Researcher: The target is Immunity protein 50 of a polymorphic toxin system, from Nonlabens: MNEEIYISDSFGDFNVVVEGDEHSLWAYVFENVNEEYQILCDGFICSRGLTVQSNEDVKTYIEKGSQPPLMEEYASTVAIQENLSPTDISISINMVEIVVEVKSVPFLKIDFEHLKPYSKAVSKDGPYGFAWREEI

The starting nanobody, numbered sequentially like the target, is: EVQLVESGGGVVQPGGSLRLSCVASRIIESSINMAWYRQTPGNQRDWLATILGLDFTIYADSVKGRFTVSRDNAKNTVYLQMNSLRPEDTALYYCRDIVFGYWGQGTLVTVSS

Predicted starting complex, target first:
């Protein structure tokens, strides 16, 4: 049974929320414009233990109101991060990018220029964003 | 408040078509995950379709083959194309960021002669 995770941080008018349900950890990026939020990007950080095999499995979780779980097809070798607590997660924001670390390892990167989420939990580009490449 | 606005509802004859729009934030790439729901009075909201990233789509069995969700990033808009409409499709239709879970006011669709 996984602990709920809710962490937020901000830089100027930008806010980042990391939210985890039972099965996955996601980030949301908002811009505050005249005291109203604009959603800029959702970013997939990692699985908390669950991967699913098919679109039908994803559909089942969505029908229950869950965040979209990671399909095994898109999972990297580090996709599953078990036993996460809020203290395992850190957010850093500057004028160039947002980085979310899991257990002191960068897992999600979103640059402000393109607002594309790159995730270490993702093995190939698709519904969970872009696969993270350390260099190149 | 989150800026998600539905539009395109109206009155249409059975067998007709209608296209709903959901306007999201100004900057959308592949990473805002959107869904369509509908609700009739006295009932829970029913999930209809989800788009993950640019073009990965999933549909509820009740609308598969009749409804199509799509995205136009140049317009920051997600669409729901509804074809072969039936009286039982009459409902208030909502778009939602499925990860964040925020709901708008909805747009009404009435399928009636």
């Amino acid at each position: 049974m996984n602990e709920e995770i809710y962490i937020s941080d901000s830089f100027g008018d930008f806010n980042v929320v990391v939210e985890g349900d039972e099965h996955s950890l996601w980030a949301y990026v908002f811009e505050n414009v005249n005291e109203e939020y604009q959603i800029l990007c959702d970013g997939f950080i990692c699985s908390r233990g669950l991967t699913v095999q098919s679109n039908e499995d994803v559909k089942t979780y969505i029908e229950k109101g869950s965040q979209p779980p990671l399909m095994e097809e898109y999972a990297s070798t580090v996709a599953i991060q078990e036993n996460l607590s809020p203290t395992d997660i850190s957010i850093s924001i500057n004028m160039v990018e947002i980085v979310v670390e899991v257990k002191s390892v960068p897992f999600l990167k979103i640059d402000f220029e393109h607002l594309k989420p790159y995730s270490k939990a993702v093995s190939k580009d698709g519904p969970y964003g872009f696969a993270w490449r350390e260099e190149i | 408040e989150v800026q998600l606005v539905e539009s395109g509802g109206g009155v249409v004859q059975p067998g007709g078509s209608l296209r709903l729009s959901c306007v999201a934030s100004r900057i959308i790439e592949s990473s805002i995950n959107m869904a369509w729901y509908r609700q009739t009075p006295g009932n829970q909201r029913d999930w209809l379709a989800t788009i993950l990233g640019l073009d990965f789509t999933i549909y509820a069995d009740s609308v598969k083959g009749r409804f199509t969700v799509s995205r136009d990033n140049a317009k920051n808009t997600v669409y729901l194309q509804m074809n072969s409409l039936r009286p039982e499709d009459t409902a208030l239709y909502y778009c939602r960021d499925i990860v964040f879970g925020y709901w708008g006011q909805g747009t009404l669709v009435t399928v009636s002669s």

Modeller: All the structures and binding outcomes here come from computation, not measurement.

Researcher: The first variant changes binder Glu29 to Asp and Ile58 to Ala. Glu29, in CDR1, grazes target His114 and Leu115, while Ile58, in CDR2, packs against Val58 and Lys59. Would it bind any differently from the starting baseline?

Modeller: Yes, it is predicted to bind far more weakly, with no reliable pose. Alanine may be too small to cover that target helix, but the two mutations can't be separated. The baseline stays.

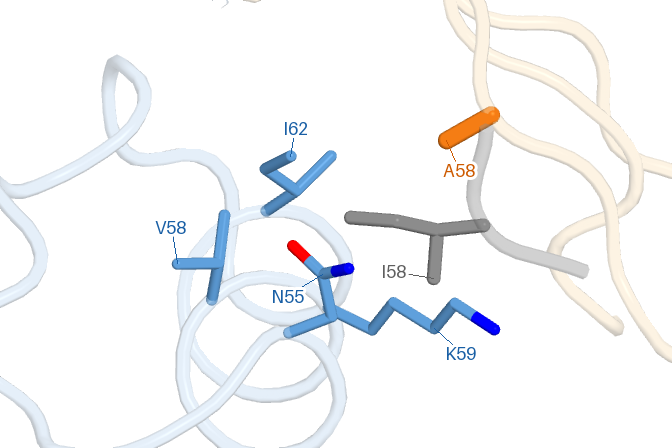
Binder Ile58 to Ala (old side chain gray, new orange), with target Asn55, Val58, Lys59 and Ile62 in blue. The close-ups each come from a single predicted structure, whose polar contacts are dashed; only those that persist from model to model count as bonds in the text.

Researcher: Binder Phe56 rests on target Asn55, Met71 and Pro127. Asp97, in CDR3, contacts Ile39 near the like-charged Asp42. In the model, do Phe56 to Tyr and Asp97 to Leu tighten or loosen the complex?

Modeller: They tighten the modelled complex and become the baseline. Tyr56 keeps the ring's packing and adds a hydrogen bond to Asn55, while Leu97 only brushes Ile39. Binder Asn33 also gains a hydrogen bond to target Gln67. The added hydroxyl plausibly helps, though neither mutation is isolated.

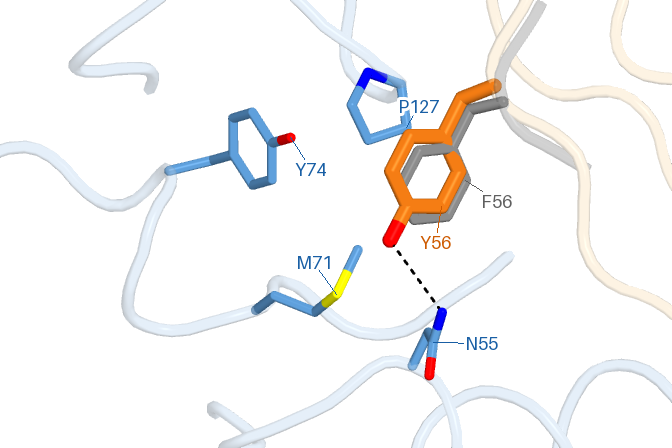
Phe56 to Tyr, with target Asn55, Met71, Tyr74 and Pro127.

Researcher: I'm considering Asn33 to Thr with Tyr59 to Trp. Besides bonding to target Gln67, Asn33 hydrogen-bonds through its backbone to Asp42. Tyr59 hardly meets target Lys59. Worth it?

Modeller: Probably not, as predicted binding falls sharply. Trp59 makes a backbone hydrogen bond to Lys59, but Thr33 loses both of asparagine's bonds. I suspect that loss, although tryptophan could share the blame.

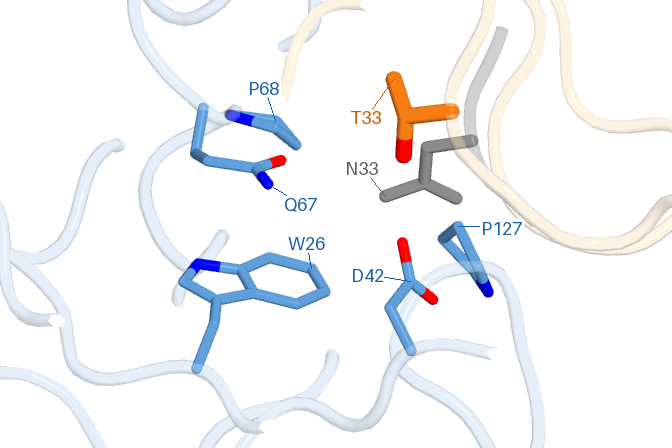
Asn33 to Thr, with target Trp26, Asp42, Gln67 and Pro68.

Researcher: Binder Ile58 now lies against target Asn55 and Val58, and Val99 against Tyr28. Which binds more tightly, the baseline or a variant with Ile58 to Leu and Val99 to Gly?

Modeller: The variant, by prediction, so both mutations carry forward. Leu58 packs on Asn55 and Lys59, Gly99 forms a backbone-to-backbone hydrogen bond with target Gly65, and binder Ile98 gains contact with Ile62. Dropping the side chain at 99 may let CDR3 settle more comfortably.

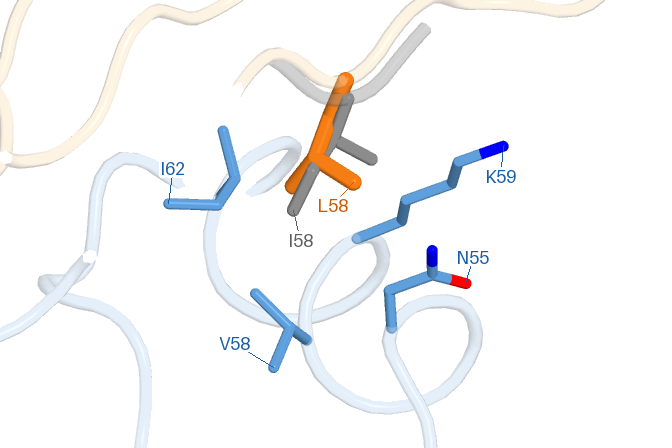
Ile58 to Leu, with target Asn55, Val58, Lys59 and Ile62.

Researcher: Would Ile32 to Leu with Leu52 to Ile change binding? Ile32 sits on the target strand at Ile39, Leu40 and Cys41, and Leu52 on Pro68 and Pro127.

Modeller: Yes, predicted binding weakens, so neither is kept. Leu32 trades Leu40 for Asp42, and Ile52 still meets both prolines. Elsewhere, binder Leu54 leaves Phe130 and Ile98 leaves Ile62. Moving a branch point preserves hydrophobicity but changes shape, which may disturb the neighbours.

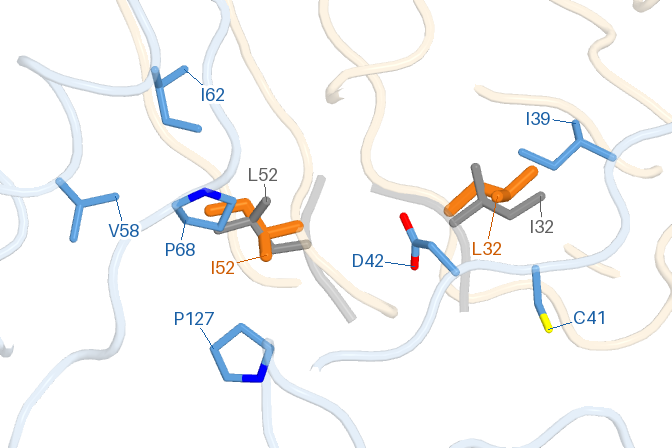
Ile32 to Leu and Leu52 to Ile, with target Ile39, Cys41, Asp42, Pro68 and Pro127.

Researcher: Does Ile32 to Val alone, on that same strand, tighten or loosen the modelled complex?

Modeller: Neither, and Ile32 stays. Valine gives up Leu40 but holds Ile39 and Cys41, suggesting that the Leu40 contact is dispensable here.

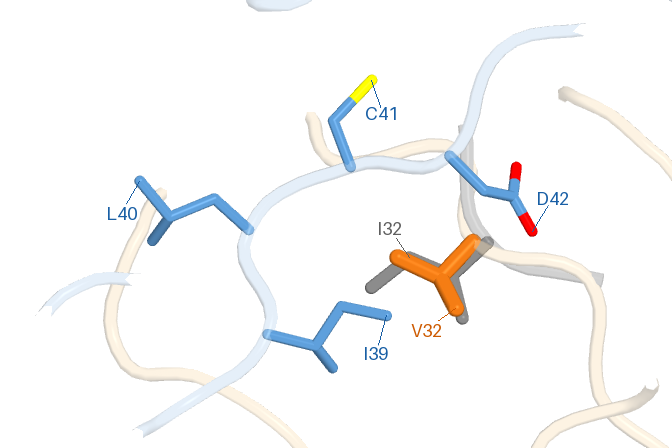
Ile32 to Val, with target Ile39, Leu40, Cys41 and Asp42.

Researcher: Are Tyr56 to Pro and Gly99 to Phe worth making? Tyr56 covers target Asn55, Met71 and Pro127, and Gly99 bonds to Gly65.

Modeller: Probably not. A large drop in binding is predicted, and no dependable pose emerges. Proline removes the aromatic ring and constrains the backbone, while phenylalanine may crowd CDR3. Either could be responsible.

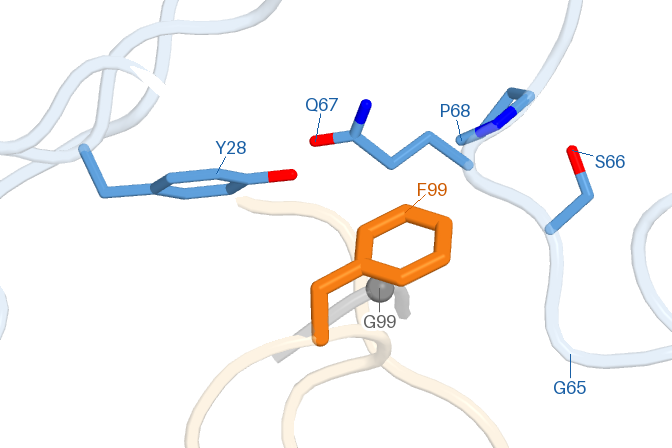
Gly99 to Phe, with target Tyr28, Gly65, Gln67 and Pro68.

Researcher: Binder Glu29 has no steady partner now, and Leu97 packs on target Ile39. How does Glu29 to Arg with Leu97 to Arg compare with the baseline?

Modeller: They look equivalent in predicted binding, so the baseline stands. Arg29 reaches Leu40 and Leu115. Arg97 lies against Tyr28, Phe30 and Ile39, hydrogen-bonds to the Cys41 backbone and forms a salt bridge with Asp42. However, binder Ile98 loses Ile62 and Gly99 loses Gly65, which may cancel those gains.

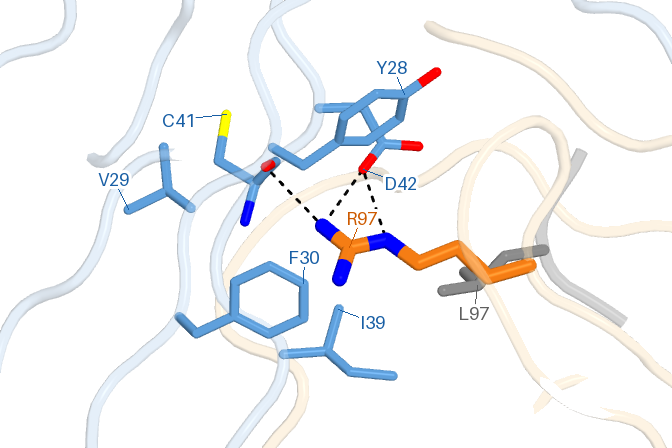
Leu97 to Arg, with target Tyr28, Phe30, Ile39, Cys41 and Asp42.

Researcher: Binder Arg26, in CDR1, only skims target Glu31, Ile39 and Leu40. Would Arg26 to Ser make a difference?

Modeller: Essentially none is predicted. Serine contacts Gln38 instead, and arginine apparently contributes little in this pose. Arg26 remains.

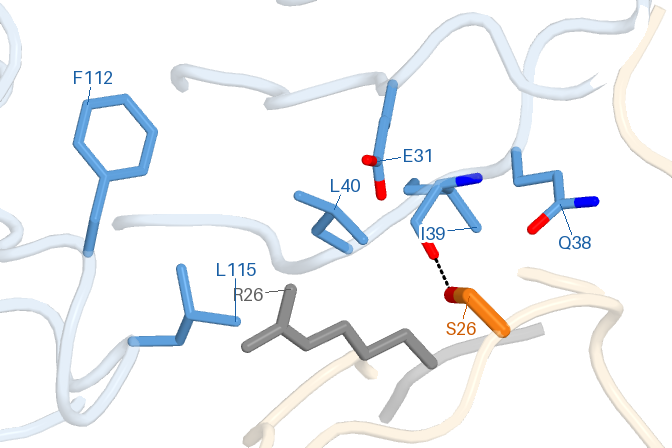
Arg26 to Ser, with target Glu31, Gln38, Ile39 and Leu40.

Researcher: Does Asn33 to Tyr, at the residue bonded to target Asp42 and Gln67, tighten or loosen the complex?

Modeller: It loosens the modelled complex greatly and is dropped. Tyrosine packs on Trp26 and Pro68 and keeps the backbone bond to Asp42, but both it and binder Ile98 lose hydrogen bonds to Gln67. The threonine variant also lost the bond from 33 to Gln67, so asparagine's compact amide seems to suit this polar spot.

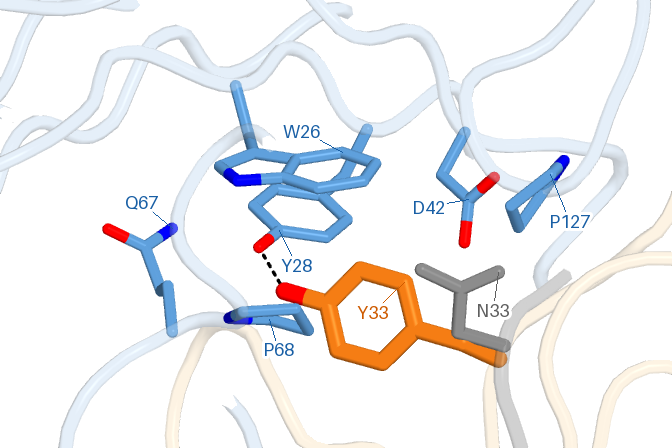
Asn33 to Tyr, with target Trp26, Asp42, Gln67 and Pro68.

Researcher: Binder Ile27 makes only slight contact with target Leu40. Is Ile27 to Leu worthwhile?

Modeller: Not for binding, where no change is expected. Leucine finds no steady partner, and a new salt bridge from binder Arg26 to target Glu31 brings no evident benefit. Ile27 stays.

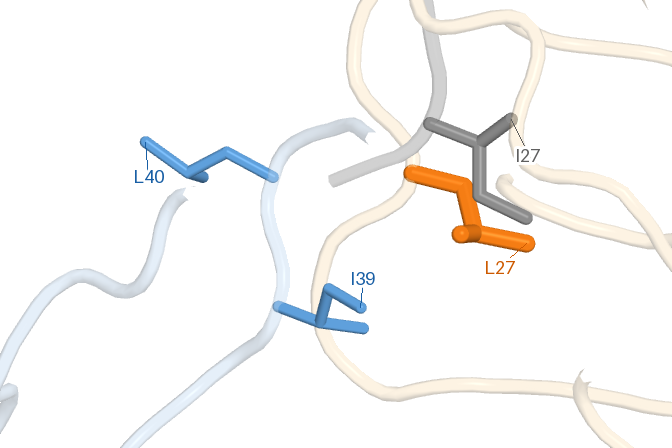
Ile27 to Leu, with target Ile39 and Leu40.

Researcher: Binder Glu29 still lacks a steady contact. Which binds more tightly, Glu29 to Val or the baseline?

Modeller: The valine variant is predicted to, and becomes the baseline. Val29 has no steady contact either, so the effect looks indirect. Binder Arg26 gains a salt bridge and a hydrogen bond with target Glu36, while Leu97 eases off Ile39. Valine may favor a different CDR1 shape, though its own contacts explain nothing.

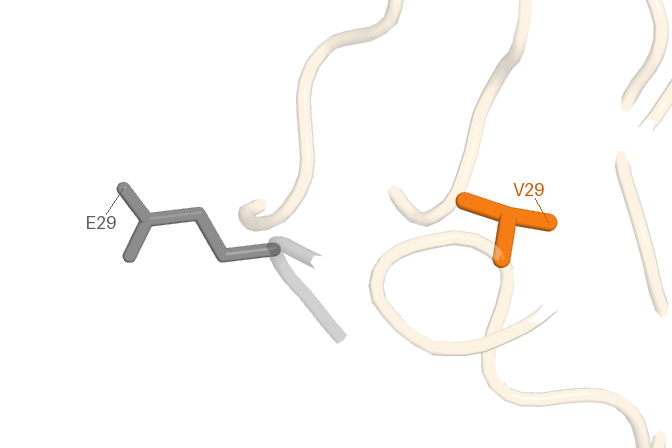
Glu29 to Val, the old binder overlaid on the new pose, with no target residue near enough to draw.

Researcher: With binder Leu97 just grazing target Ile39, would Leu97 to Asp, restoring the starting residue, alter binding?

Modeller: Yes, predicted binding strengthens, and Asp97 is carried forward. It has no steady target contact, but binder Val2 and Arg26 gain packing on target Tyr37, and Ser31 hydrogen-bonds to the Leu40 backbone. Again the benefit seems indirect. It also cautions against crediting leucine for the earlier gain alongside Tyr56.

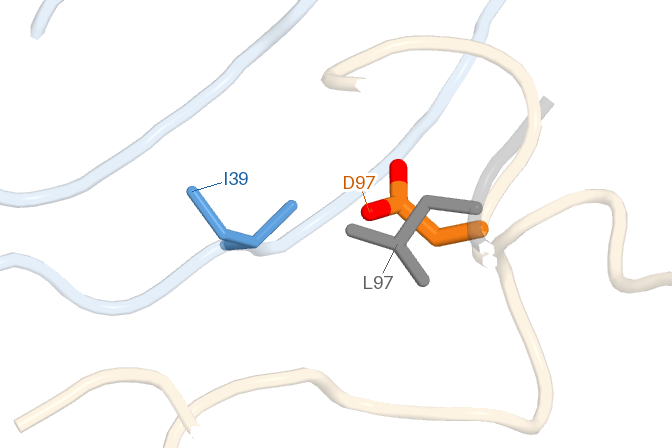
Leu97 to Asp, with target Ile39.

Researcher: Binder Phe100, in CDR3, nestles against target Tyr28, Phe30 and Ile39. Does Phe100 to Arg tighten or loosen things in the model?

Modeller: Neither, so Phe100 stays. Arginine keeps Tyr28 and Ile39 and forms a salt bridge with Glu19. That may be offset by losing Phe30, along with binder Ile32's contacts to Ile39 and Leu40 and Asn33's bond to Asp42.

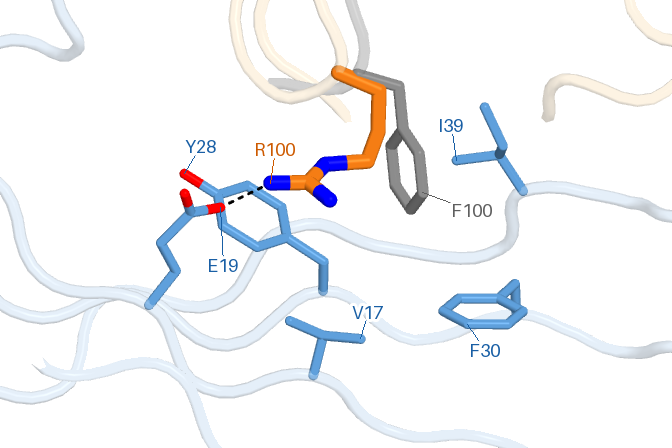
Phe100 to Arg, with target Glu19, Tyr28, Phe30 and Ile39.

Researcher: What about Leu58 to Ile, where leucine rests on target Asn55 and Lys59? Worth it?

Modeller: No change in binding is expected, and Leu58 is retained. Isoleucine keeps both contacts and adds Val58. Their equivalence here hints that Gly99 drove the earlier joint gain, although the background differs.

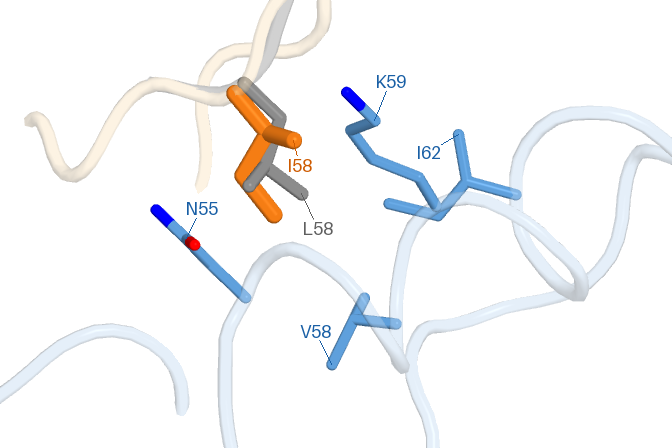
Leu58 to Ile, with target Asn55, Val58, Lys59 and Ile62.

Researcher: Binder Tyr59 now hydrogen-bonds through its backbone to target Lys59. Which binds more tightly, Tyr59 to Ile or the baseline?

Modeller: Neither, by prediction, so Tyr59 stays. Isoleucine makes the same bond, which probably depends little on the side chain.

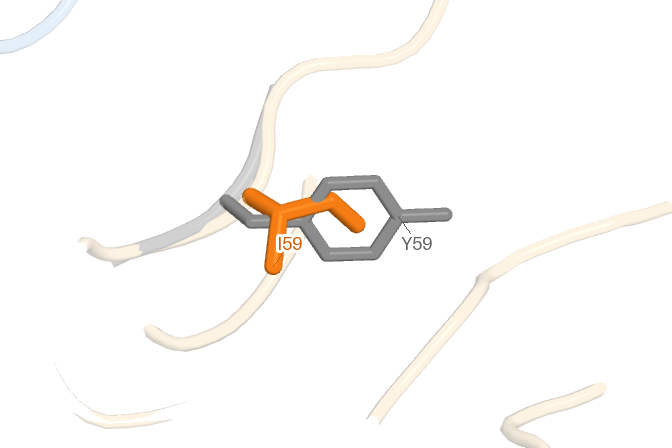
Tyr59 to Ile, with no target residue near enough to draw.

Researcher: Binder Ser31 bonds to the backbones of target Leu40 and Asp42 and packs on Cys41. Gly99 now lightly touches Tyr28, Asp42 and Gln67. Would Ser31 to Asp with Gly99 to Ser bind differently?

Modeller: Yes, more weakly in the prediction, and the baseline holds. Ser99 packs on Tyr28 and hydrogen-bonds to Asp42 and Gln67. Asp31 keeps Cys41 and Asp42 but loses the Leu40 bond, and binder Ile32 slips off Leu40. Aspartate can't replace serine's hydroxyl as a donor, which may matter, though Ser99 could also contribute.

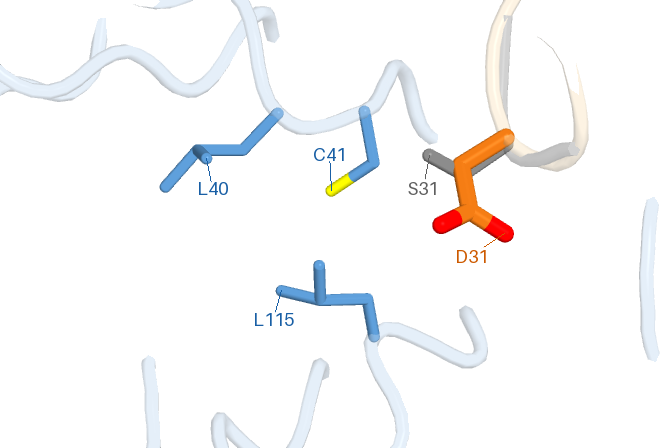
Ser31 to Asp, with target Leu40, Cys41 and Leu115.

Researcher: Binder Ile28 pairs its backbone with target Ile39 and packs on Leu40 and Leu115, while Leu58 meets Asn55 and Lys59. Do Ile28 to Leu and Leu58 to Tyr tighten or loosen the complex?

Modeller: The modelled binding is about unchanged, so neither is kept. Tyr58 hydrogen-bonds to Asn55 and extends its packing to Val58 and Ile62. Leu28 keeps the backbone pairing but loses Leu115, and binder Tyr56 shifts from Met71 to Gly126. Gains and losses may balance.

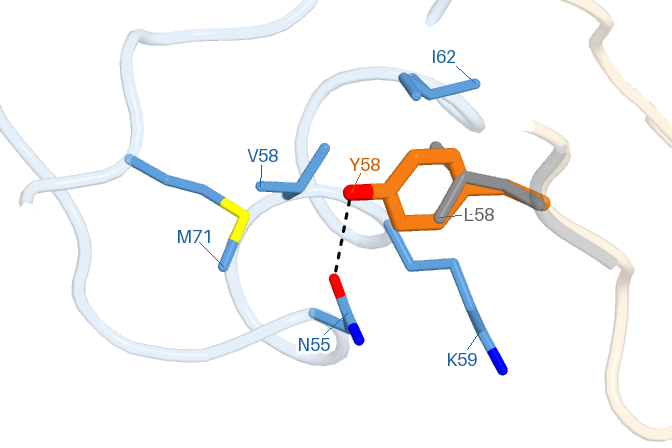
Leu58 to Tyr, with target Asn55, Val58, Lys59, Ile62 and Met71.

Researcher: Which design is best overall?

Modeller: The one carrying Glu29 to Val, Phe56 to Tyr, Ile58 to Leu and Val99 to Gly, with Asp97 restored. It is predicted to bind far better than the start, with a confidently modelled interface: EVQLVESGGGVVQPGGSLRLSCVASRIIVSSINMAWYRQTPGNQRDWLATILGLDYTLYADSVKGRFTVSRDNAKNTVYLQMNSLRPEDTALYYCRDIGFGYWGQGTLVTVSS

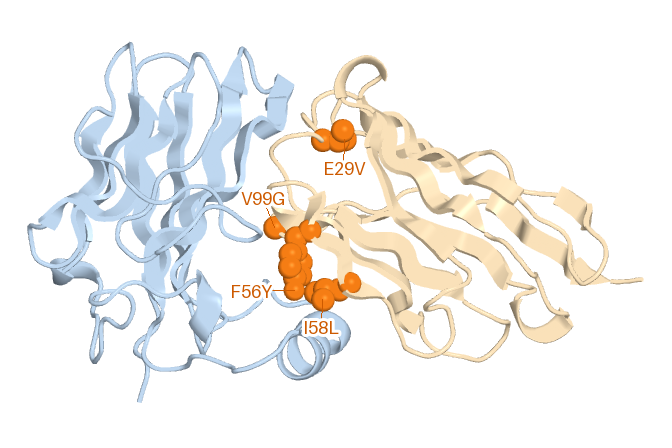
The final complex, target pale blue and binder pale orange, with side chains that differ from the start as orange spheres.

Researcher: So what does this target want from a binder?

Modeller: The predictions favor CDR1 lying along the target strand from Glu36 to Asp42, with backbone bonds from binder Arg26, Ile28 and Ser31. They favor serine's hydroxyl at 31, isoleucine or valine at 32 and, most clearly, asparagine at 33, bonded to target Gln67.

In CDR2, they favor Leu52 and an aromatic residue at 56 against target Pro127, and leucine, isoleucine or tyrosine at 58 on the Asn55 helix. Framework Trp47, never varied, packs on that helix too. In CDR3, glycine suits 99, while phenylalanine or arginine at 100 covers target Tyr28 and Ile39. Val29 and Asp97 seem to help indirectly.

The predictions argue against tyrosine at 33. They also warn against Thr33, Ala58, Pro56, Phe99 and, less strongly, Asp31 and the Leu32 and Ile52 combination, though these appear only in double mutants. Extra salt bridges or packing bring no predicted gain here when they displace existing contacts.